User: The target is large ribosomal subunit protein bL21 from the Microgenomates group.

Target sequence: MKYAVMAISGSQYLVEESKQYTVDRLKAKEGDKLNSNQVLLIVDDKSVKIGQPLVKDAKIEYKVIKHYKGKKLRVFTYKAKSRYRRRIGFRPYLTDIQILKISTATKAKK

Starting minibinder sequence: SREVEREIMRLMQELGDVFEEIFKDEGEDLERLVRRGERVARRLRRIFRRSGGKYRDYYRLFRILFQIFERPVEEKRAEMNQ

The predicted pose of the binder on its target:
């Protein structure tokens, strides 16, 4: 069983290989394959690696599947006294990604 | 401060080490390991509380670590106590 926590689009996501996740809109194009070294945690079977602040030599490969506006939300304010005003229908901008590979290989380089 | 951040990272590593030890097949006192993990978690929670949200990203990571391991640890404790 292999998990990682990656930082992407200003948030952190718990991810697994081959699974899709919805994140806040990315600037990359649909179909792009990208690598990220913003790995905060890896769990691999019985091994736990905690970033210090990033996990050394860790990499997550992912593919941008699509960009879209999410379902319309009835937005309420986080301030209790103003929850009835200000917020109208709102659609977040989102990106679906697919995790291709979570890698922890250490490459010894001269 | 840099010193506080280093302490957070050290405690997070110790917590990860505790989880690794819990899931080894080697014979070690499971309840002792659980208590050690709880002590480490308590210290981390105290630091986060005193810091007023300054280390929010580490706090989120700390919460996620428990999300991953809480059920597996409970299952192992039930298995070992039979």
């Amino acid at each position: 069983m292999k998990y990682a926590v990656m930082a992407i689009s200003g948030s952190q996501y718990l991810v697994e290989e081959s699974k899709q996740y919805t994140v806040d809109r990315l600037k990359a194009k649909e179909g792009d394959k990208l690598n990220s070294n913003q790995v905060l945690l890896i769990v691999d079977d019985k091994s736990v690696k905690i970033g210090q602040p990033l996990v050394k030599d860790a990499k997550i490969e992912y593919k941008v599947i699509k960009h879209y506006k999410g379902k319309k939300l009835r937005v309420f304010t986080y301030k209790a006294k103003s929850r009835y005003r200000r917020r109208i229908g709102f659609r977040p901008y989102l990106t679906d990604i697919q995790i291709l590979k979570i890698s922890t290989a250490t490459k010894a380089k001269k | 401060s840099r010193e506080v951040e280093r302490e957070i990272m050290r405690l997070m590593q110790e917590l990860g080490d505790v989880f690794e030890e819990i899931f080894k097949d080697e014979g070690e006192d499971l309840e002792r390991l659980v208590r050690r993990g709880e002590r480490v978690a308590r210290r981390l929670r105290r630091i986060f509380r005193r810091s007023g949200g300054k280390y929010r990203d580490y706090y989120r990571l700390f919460r996620i670590l428990f999300q991953i391991f809480e059920r597996p640890v409970e299952e192992k404790r039930a298995e070992m106590n039979q």

All structures and binding effects discussed here are computed predictions, not experimental measurements.

Would the binder replacement R60->Q hurt its grip on the target?

Expert: No, predicted binding holds steady. On binder helix 3, R60 only grazes target Q12, while the shorter, neutral glutamine rests against it. The closer contact brings no clear benefit, so the starting design remains the running best.

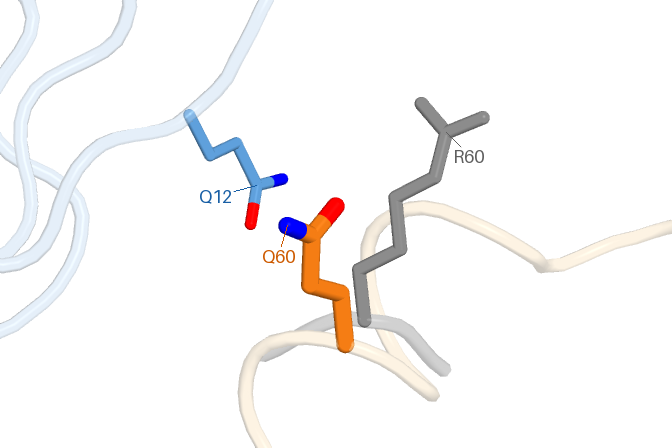
R60->Q beside target Q12, with the old side chain gray, the new one orange and target residues blue. Each close-up shows one of several predicted models, with close polar atoms joined by dashes; a bond that most other predictions lack is treated as absent in the text.

User: Can R60->Y, L61->Q and L65->Y together be regarded as beneficial?

Expert: No, they are predicted to be highly detrimental. All lie on binder helix 3, where L61 meets target V5 and L40, and L65 meets target L41 and I50. The variant has no reliable docking arrangement. Added polarity and bulk may disrupt this hydrophobic patch, but no single replacement can be blamed.

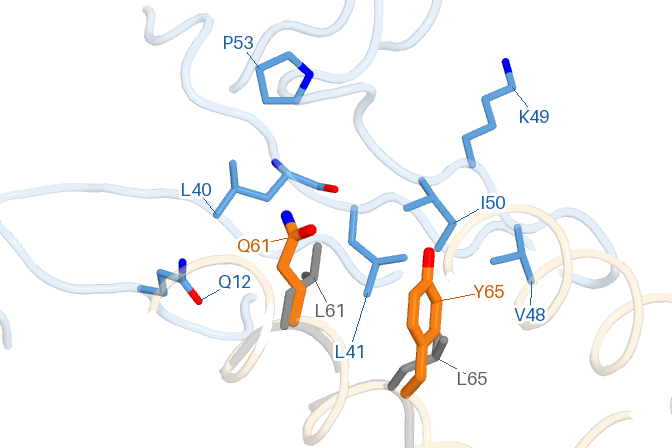
L61->Q and L65->Y, overlaid on the earlier pose, near target Q12, L40, L41 and I50.

User: If L65->Q were made alone, would you call the result a stronger or weaker binder?

Expert: Much weaker, by prediction. With glutamine in place of the leucine facing target L41 and I50, the binder can no longer be placed with confidence. A polar amide probably suits these oily side chains poorly, since they offer it no hydrogen bonds.

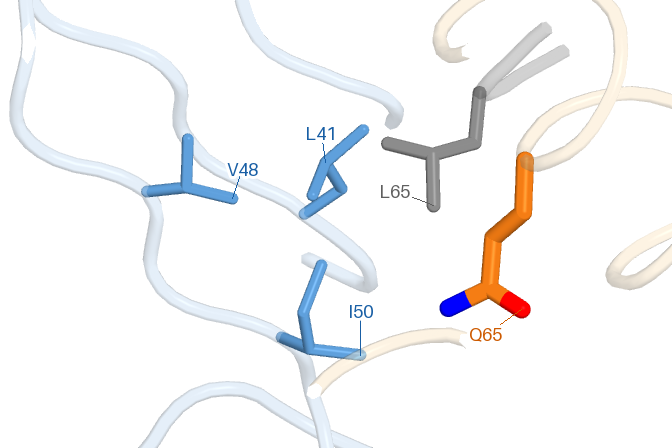
L65->Q with target L41, V48 and I50.

User: Say what G16->A does to the interaction.

Expert: Nothing notable; the modelled interaction holds. G16 on binder helix 1 hardly reaches target V48, whereas alanine's methyl group meets both V48 and I50. There seems to be room for it but little reward, so glycine stays.

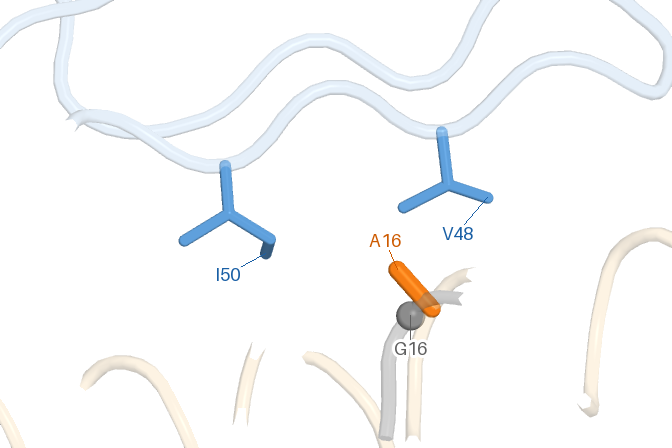
G16->A with target V48 and I50.

User: Categorise F23->L: affinity-enhancing, affinity-reducing or affinity-neutral.

Expert: Affinity-enhancing in the predictions, making this variant the running best. F23 on binder helix 1 only brushes target K46, while leucine settles against target M1 and K46. Binder Q13 also gains a hydrogen bond to target Q52. Leucine may fit along lysine's hydrocarbon stem better than a rigid ring does.

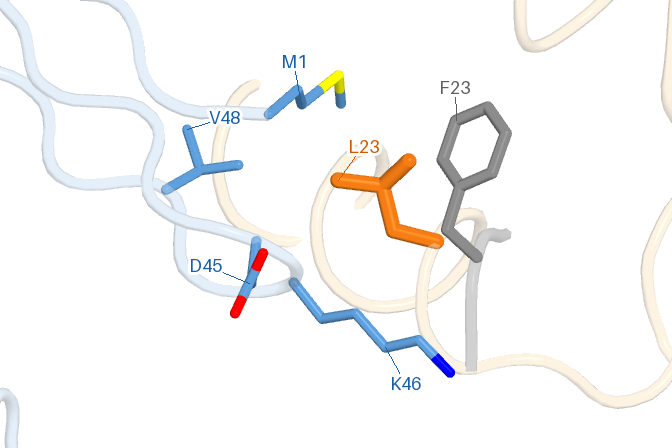
F23->L with target M1, D45, K46 and V48.

User: Would combining E20->I, K24->Y and L65->F hurt the binder's grip?

Expert: Yes, predicted binding weakens sharply. Beforehand, E20 on binder helix 1 lies against target S47 and V48 and hydrogen-bonds to the V48 backbone, binder K24 meets target K46, and binder L65 meets target L41 and I50. The variant has no dependable pose, so lost polar contact cannot be separated from possible crowding by the rings.

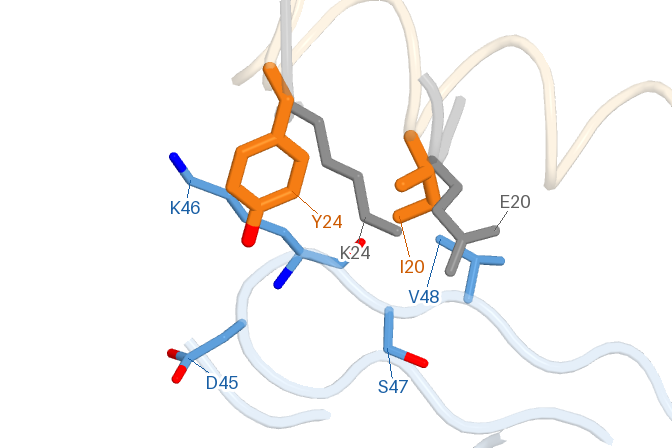
E20->I and K24->Y, overlaid on the earlier pose, with target D45, K46, S47 and V48.

User: Can Y58->R be regarded as beneficial for engaging the target?

Expert: Yes, it is predicted to be beneficial, and it joins the running best. Y58 on binder helix 3 skims target P53, and arginine skims target G51 and P53. Such faint contacts do not explain the gain.

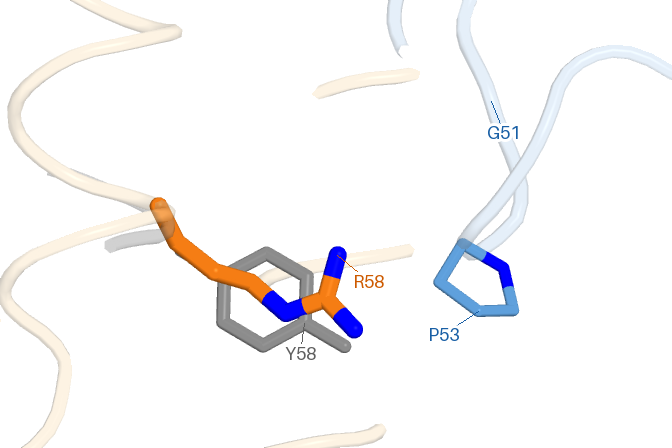
Y58->R with target G51 and P53.

User: With M12->A, would you call the binder stronger or weaker?

Expert: Far weaker, as modelled. M12 on binder helix 1 leans on target I50, which alanine scarcely reaches. Losing that hydrophobic cover is a plausible cause, and a hydrogen bond gained between binder E20 and the target V48 backbone does not compensate.

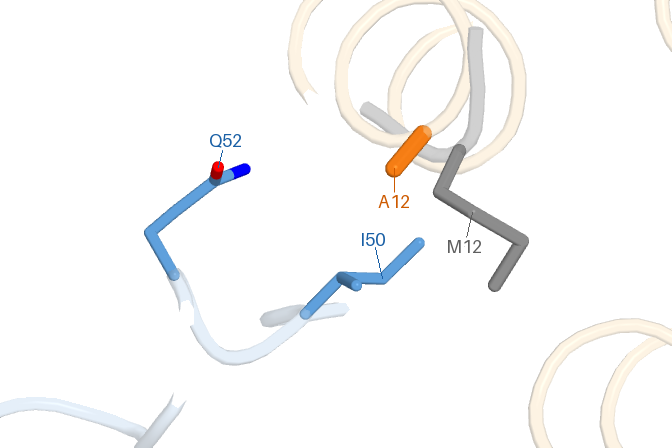
M12->A with target I50 and Q52.

User: Say what P72->A does to the interaction.

Expert: It tightens the predicted interaction and is carried forward. P72 on binder helix 3 touches target M1, whereas alanine has no lasting target contact. Elsewhere, binder F19 gains contact with target V43 and V48, and binder E20 bonds to the V48 backbone. Binder M12, L23 and F69 lose their contacts with target I50, M1 and V43, respectively. Proline strains helices, so removing it may let the binder settle differently.

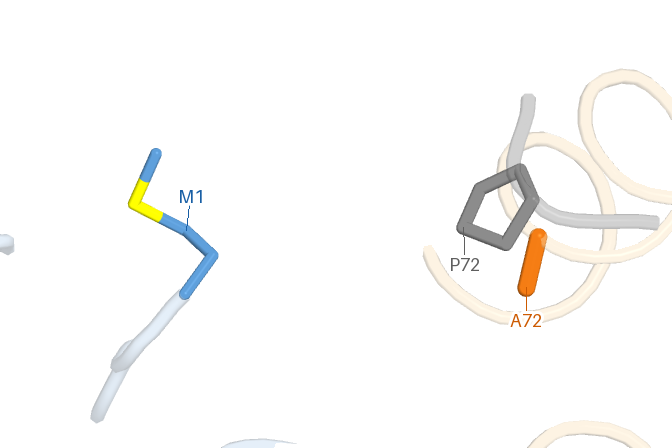
P72->A with target M1.

User: Categorise M9->N, K54->A and R60->Q together: affinity-enhancing, reducing or neutral.

Expert: Affinity-enhancing by prediction, so all three enter the running best. On binder helix 1, N9 keeps methionine's contact with target Q52 and adds a backbone hydrogen bond to it. Binder loop position 54 has no stable target contact either way, and binder Q60 sits closer against target Q12 than arginine does. Binder R58 also gains a hydrogen bond to the target G51 backbone, and binder I68 reaches target L41. R60->Q alone is neutral in the starting design, but the credit here cannot be assigned.

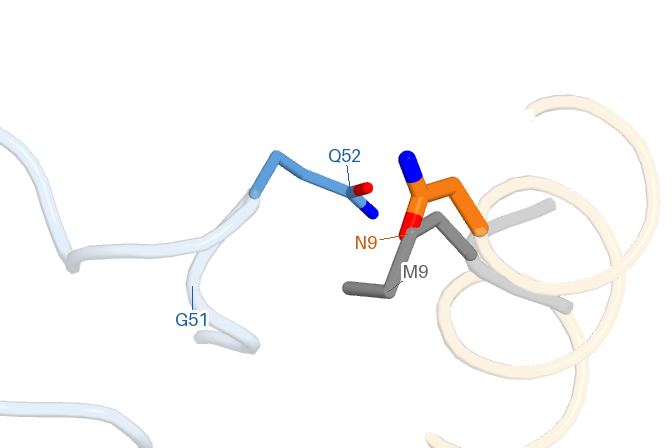
M9->N with target G51 and Q52.

User: Would L65->Q hurt the grip of this running best?

Expert: Yes, it weakens predicted binding. This time the binder stays docked, with glutamine against target L41 and I50, like leucine before it. The loss is smaller than in the starting design, perhaps because the surrounding interface is better, but the patch still appears to prefer a nonpolar partner.

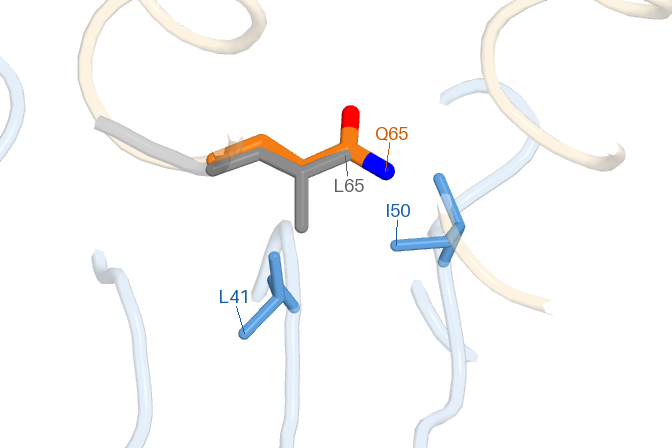
L65->Q with target L41 and I50.

User: Can R58->V be regarded as beneficial?

Expert: No, it is predicted to be inconsequential, and arginine stays. Valine gives up the hydrogen bond to the target G51 backbone and makes no persistent contact, while binder E20 regains its bond to the target V48 backbone. Arginine's bond thus looks dispensable, and its earlier gain may owe more to removing tyrosine.

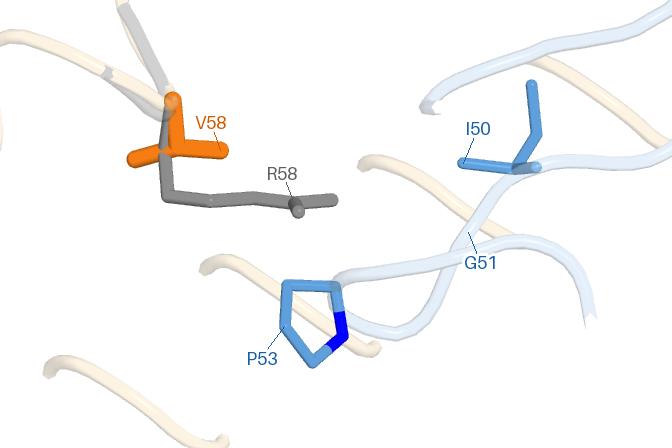
R58->V with target I50, G51 and P53.

User: If L23->A were made, would the binder be stronger or weaker?

Expert: Weaker, according to the predictions. Alanine still touches target K46, but binder N9 and Q13 lose their hydrogen bonds to target Q52, and binder I68 trades target L14 for V43. Binder E20 regains its bond to target V48. The smaller side chain may let the whole binder shift.

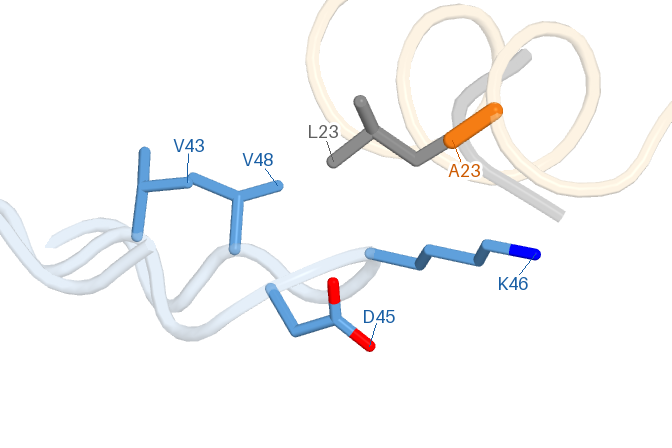
L23->A with target V43, D45, K46 and V48.

User: Say what L23->S does to the interaction.

Expert: It loosens the modelled interaction. Serine likewise keeps contact with target K46, and binder E20 again bonds to target V48. However, binder N9 loses its bond to target Q52, and binder I68 leaves target L14 and L41. Both small replacements suggest that leucine's bulk helps position distant contacts.

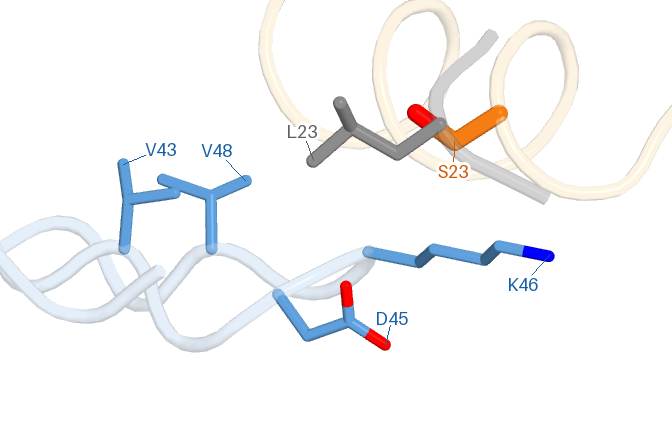
L23->S with target V43, D45, K46 and V48.

User: Categorise Q60->A by its effect on affinity.

Expert: Affinity-neutral, as computed, so glutamine is retained. Binder Q60 rests on target Q12, which alanine only just reaches. With arginine, glutamine and alanine faring alike in their comparisons, this contact seems to contribute little.

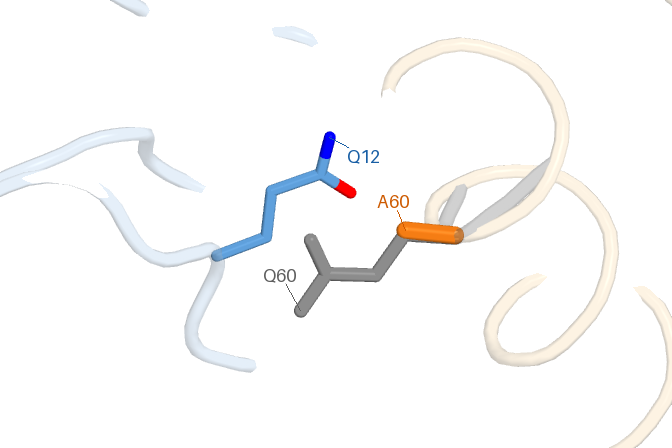
Q60->A with target Q12.

User: Would the variant with N9->Q, L23->M and R58->Y hurt the binder's grip?

Expert: Yes, predicted binding falls greatly. Binder Q9 merely brushes target Q52 and P53, without asparagine's backbone bond, and binder Y58 lacks arginine's bond to target G51. Binder M23 still meets target K46. Among other shifts, binder Q13 loses its bond to target Q52, and binder K24 and I68 lose target K46 and L14. A poorer hold on the target's G51 to P53 loop may matter, though the replacements' effects cannot be separated.

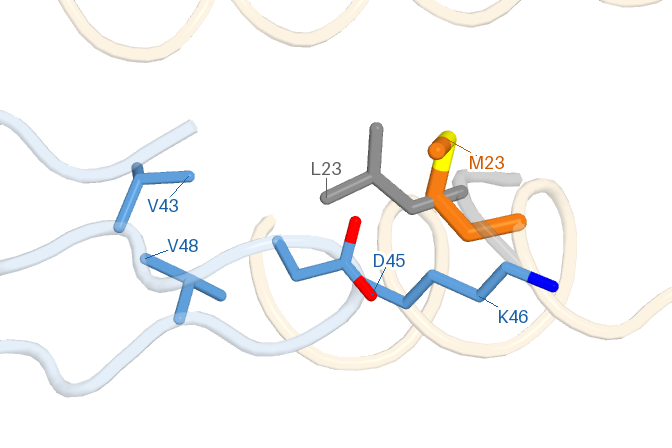
L23->M with target V43, D45, K46 and V48.

User: Can F19->W, E20->H and L61->N together be regarded as beneficial?

Expert: No, they are expected to be severely detrimental. In the running best, F19 on helix 1 covers target V43 and V48, and binder E20 meets target S47 and V48. Binder L61 nestles among target V5, L40 and L41, with a backbone hydrogen bond to target Q12. No trustworthy pose emerges for the variant. A polar residue at 61 is a reasonable suspect, but the other replacements could be responsible too.

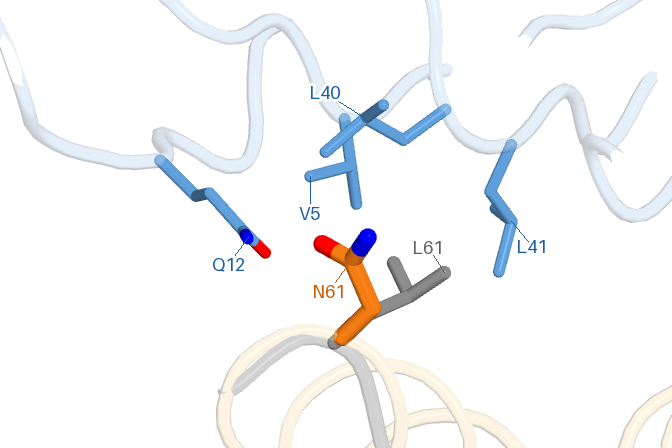
L61->N, overlaid on the earlier pose, with target V5, Q12, L40 and L41.

User: Would E20->D give a stronger or weaker binder?

Expert: Much weaker in the predictions. Aspartate keeps the charge and the contact with target V48, even hydrogen-bonding to its backbone, but loses target S47. Binder L23 also parts from target K46, and binder I68 from target L41. Being one carbon shorter, aspartate may draw the binder into a poorer position.

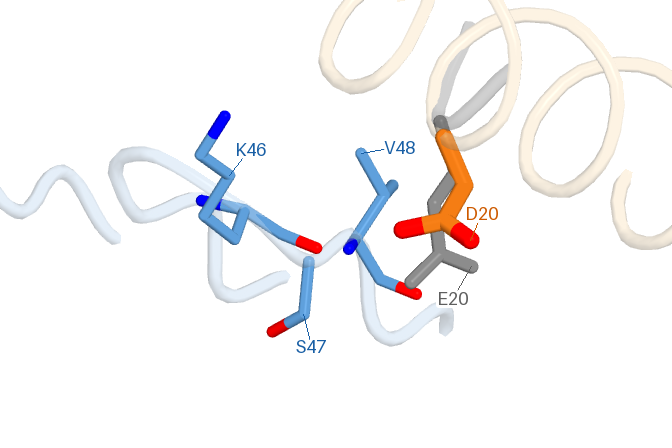
E20->D with target K46, S47 and V48.

User: Say what L23->V, R58->L and Q60->Y together do to the interaction.

Expert: They greatly loosen the predicted interaction. Binder V23 still touches target K46, binder L58 forfeits the bond to target G51, and binder Y60 meets target V5 instead of Q12. Binder N9 and D57 lose backbone bonds to target Q52 and Q12, and binder K24 leaves target K46. New contacts from binder E20 and I68 to target V48 and V43 do not compensate. The interface seems to rearrange, with no single cause isolated.

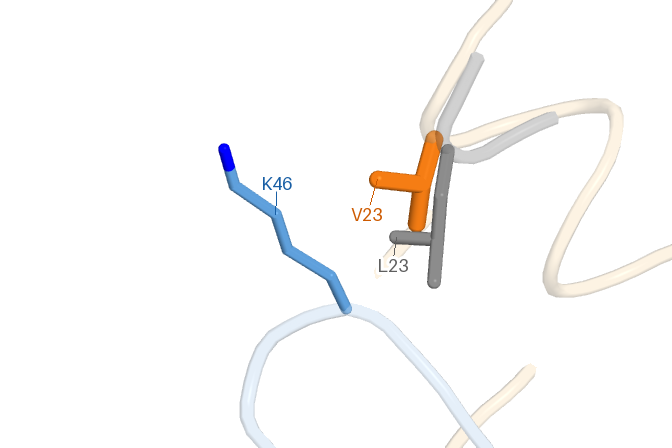
L23->V with target K46, the earlier binder overlaid on the new pose.

User: Which design is best overall, and what does this target want from a binder?

Expert: The best carries M9->N, F23->L, K54->A, Y58->R, R60->Q and P72->A. It is predicted to bind far better than the starting design, with a confidently modelled interface.

Its sequence: SREVEREINRLMQELGDVFEEILKDEGEDLERLVRRGERVARRLRRIFRRSGGAYRDRYQLFRILFQIFERAVEEKRAEMNQ

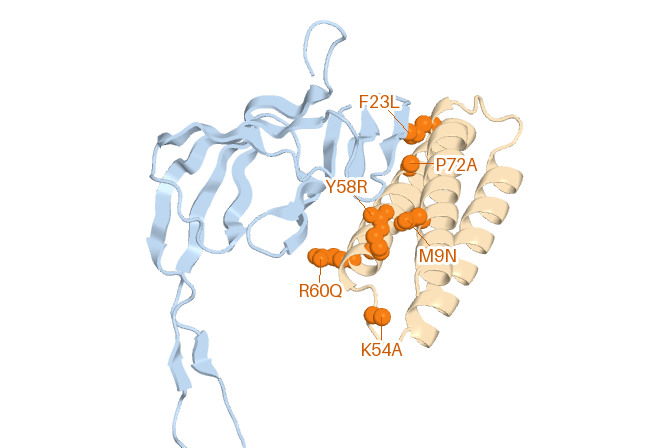
The final complex, with the target pale blue, the binder pale orange and side chains that differ from the start as orange spheres.

The predictions favor a hydrophobic face on binder helix 3, where L61, I64, L65 and I68 cover the target's strand residues Y3, V5, L14, L40, L41 and I50. Leucine at 65 has the most direct support, since 61 changes only in combinations and 64 and 68 are never varied.

On binder helix 1, they favor methionine over alanine at 12, glutamate's reach at 20, and leucine's moderate bulk at 23, beside target K46. Binder F19 covers target V43 and V48. Hydrogen bonds from binder N9 and Q13 to target Q52, and from binder D57 and L61 to target Q12, accompany this core. Binder positions 58 and 60 are more forgiving, accepting valine and alanine, respectively.

In the binder, the predictions disfavor glutamine at 65, shortening at 12 or 20, small residues or phenylalanine at 23, tyrosine at 58 and proline at 72. An extra hydrogen bond is no guarantee, as the one to target V48 appears in better and worse variants alike. They favor well-fitted nonpolar contact, with side chains sized to keep both helices seated.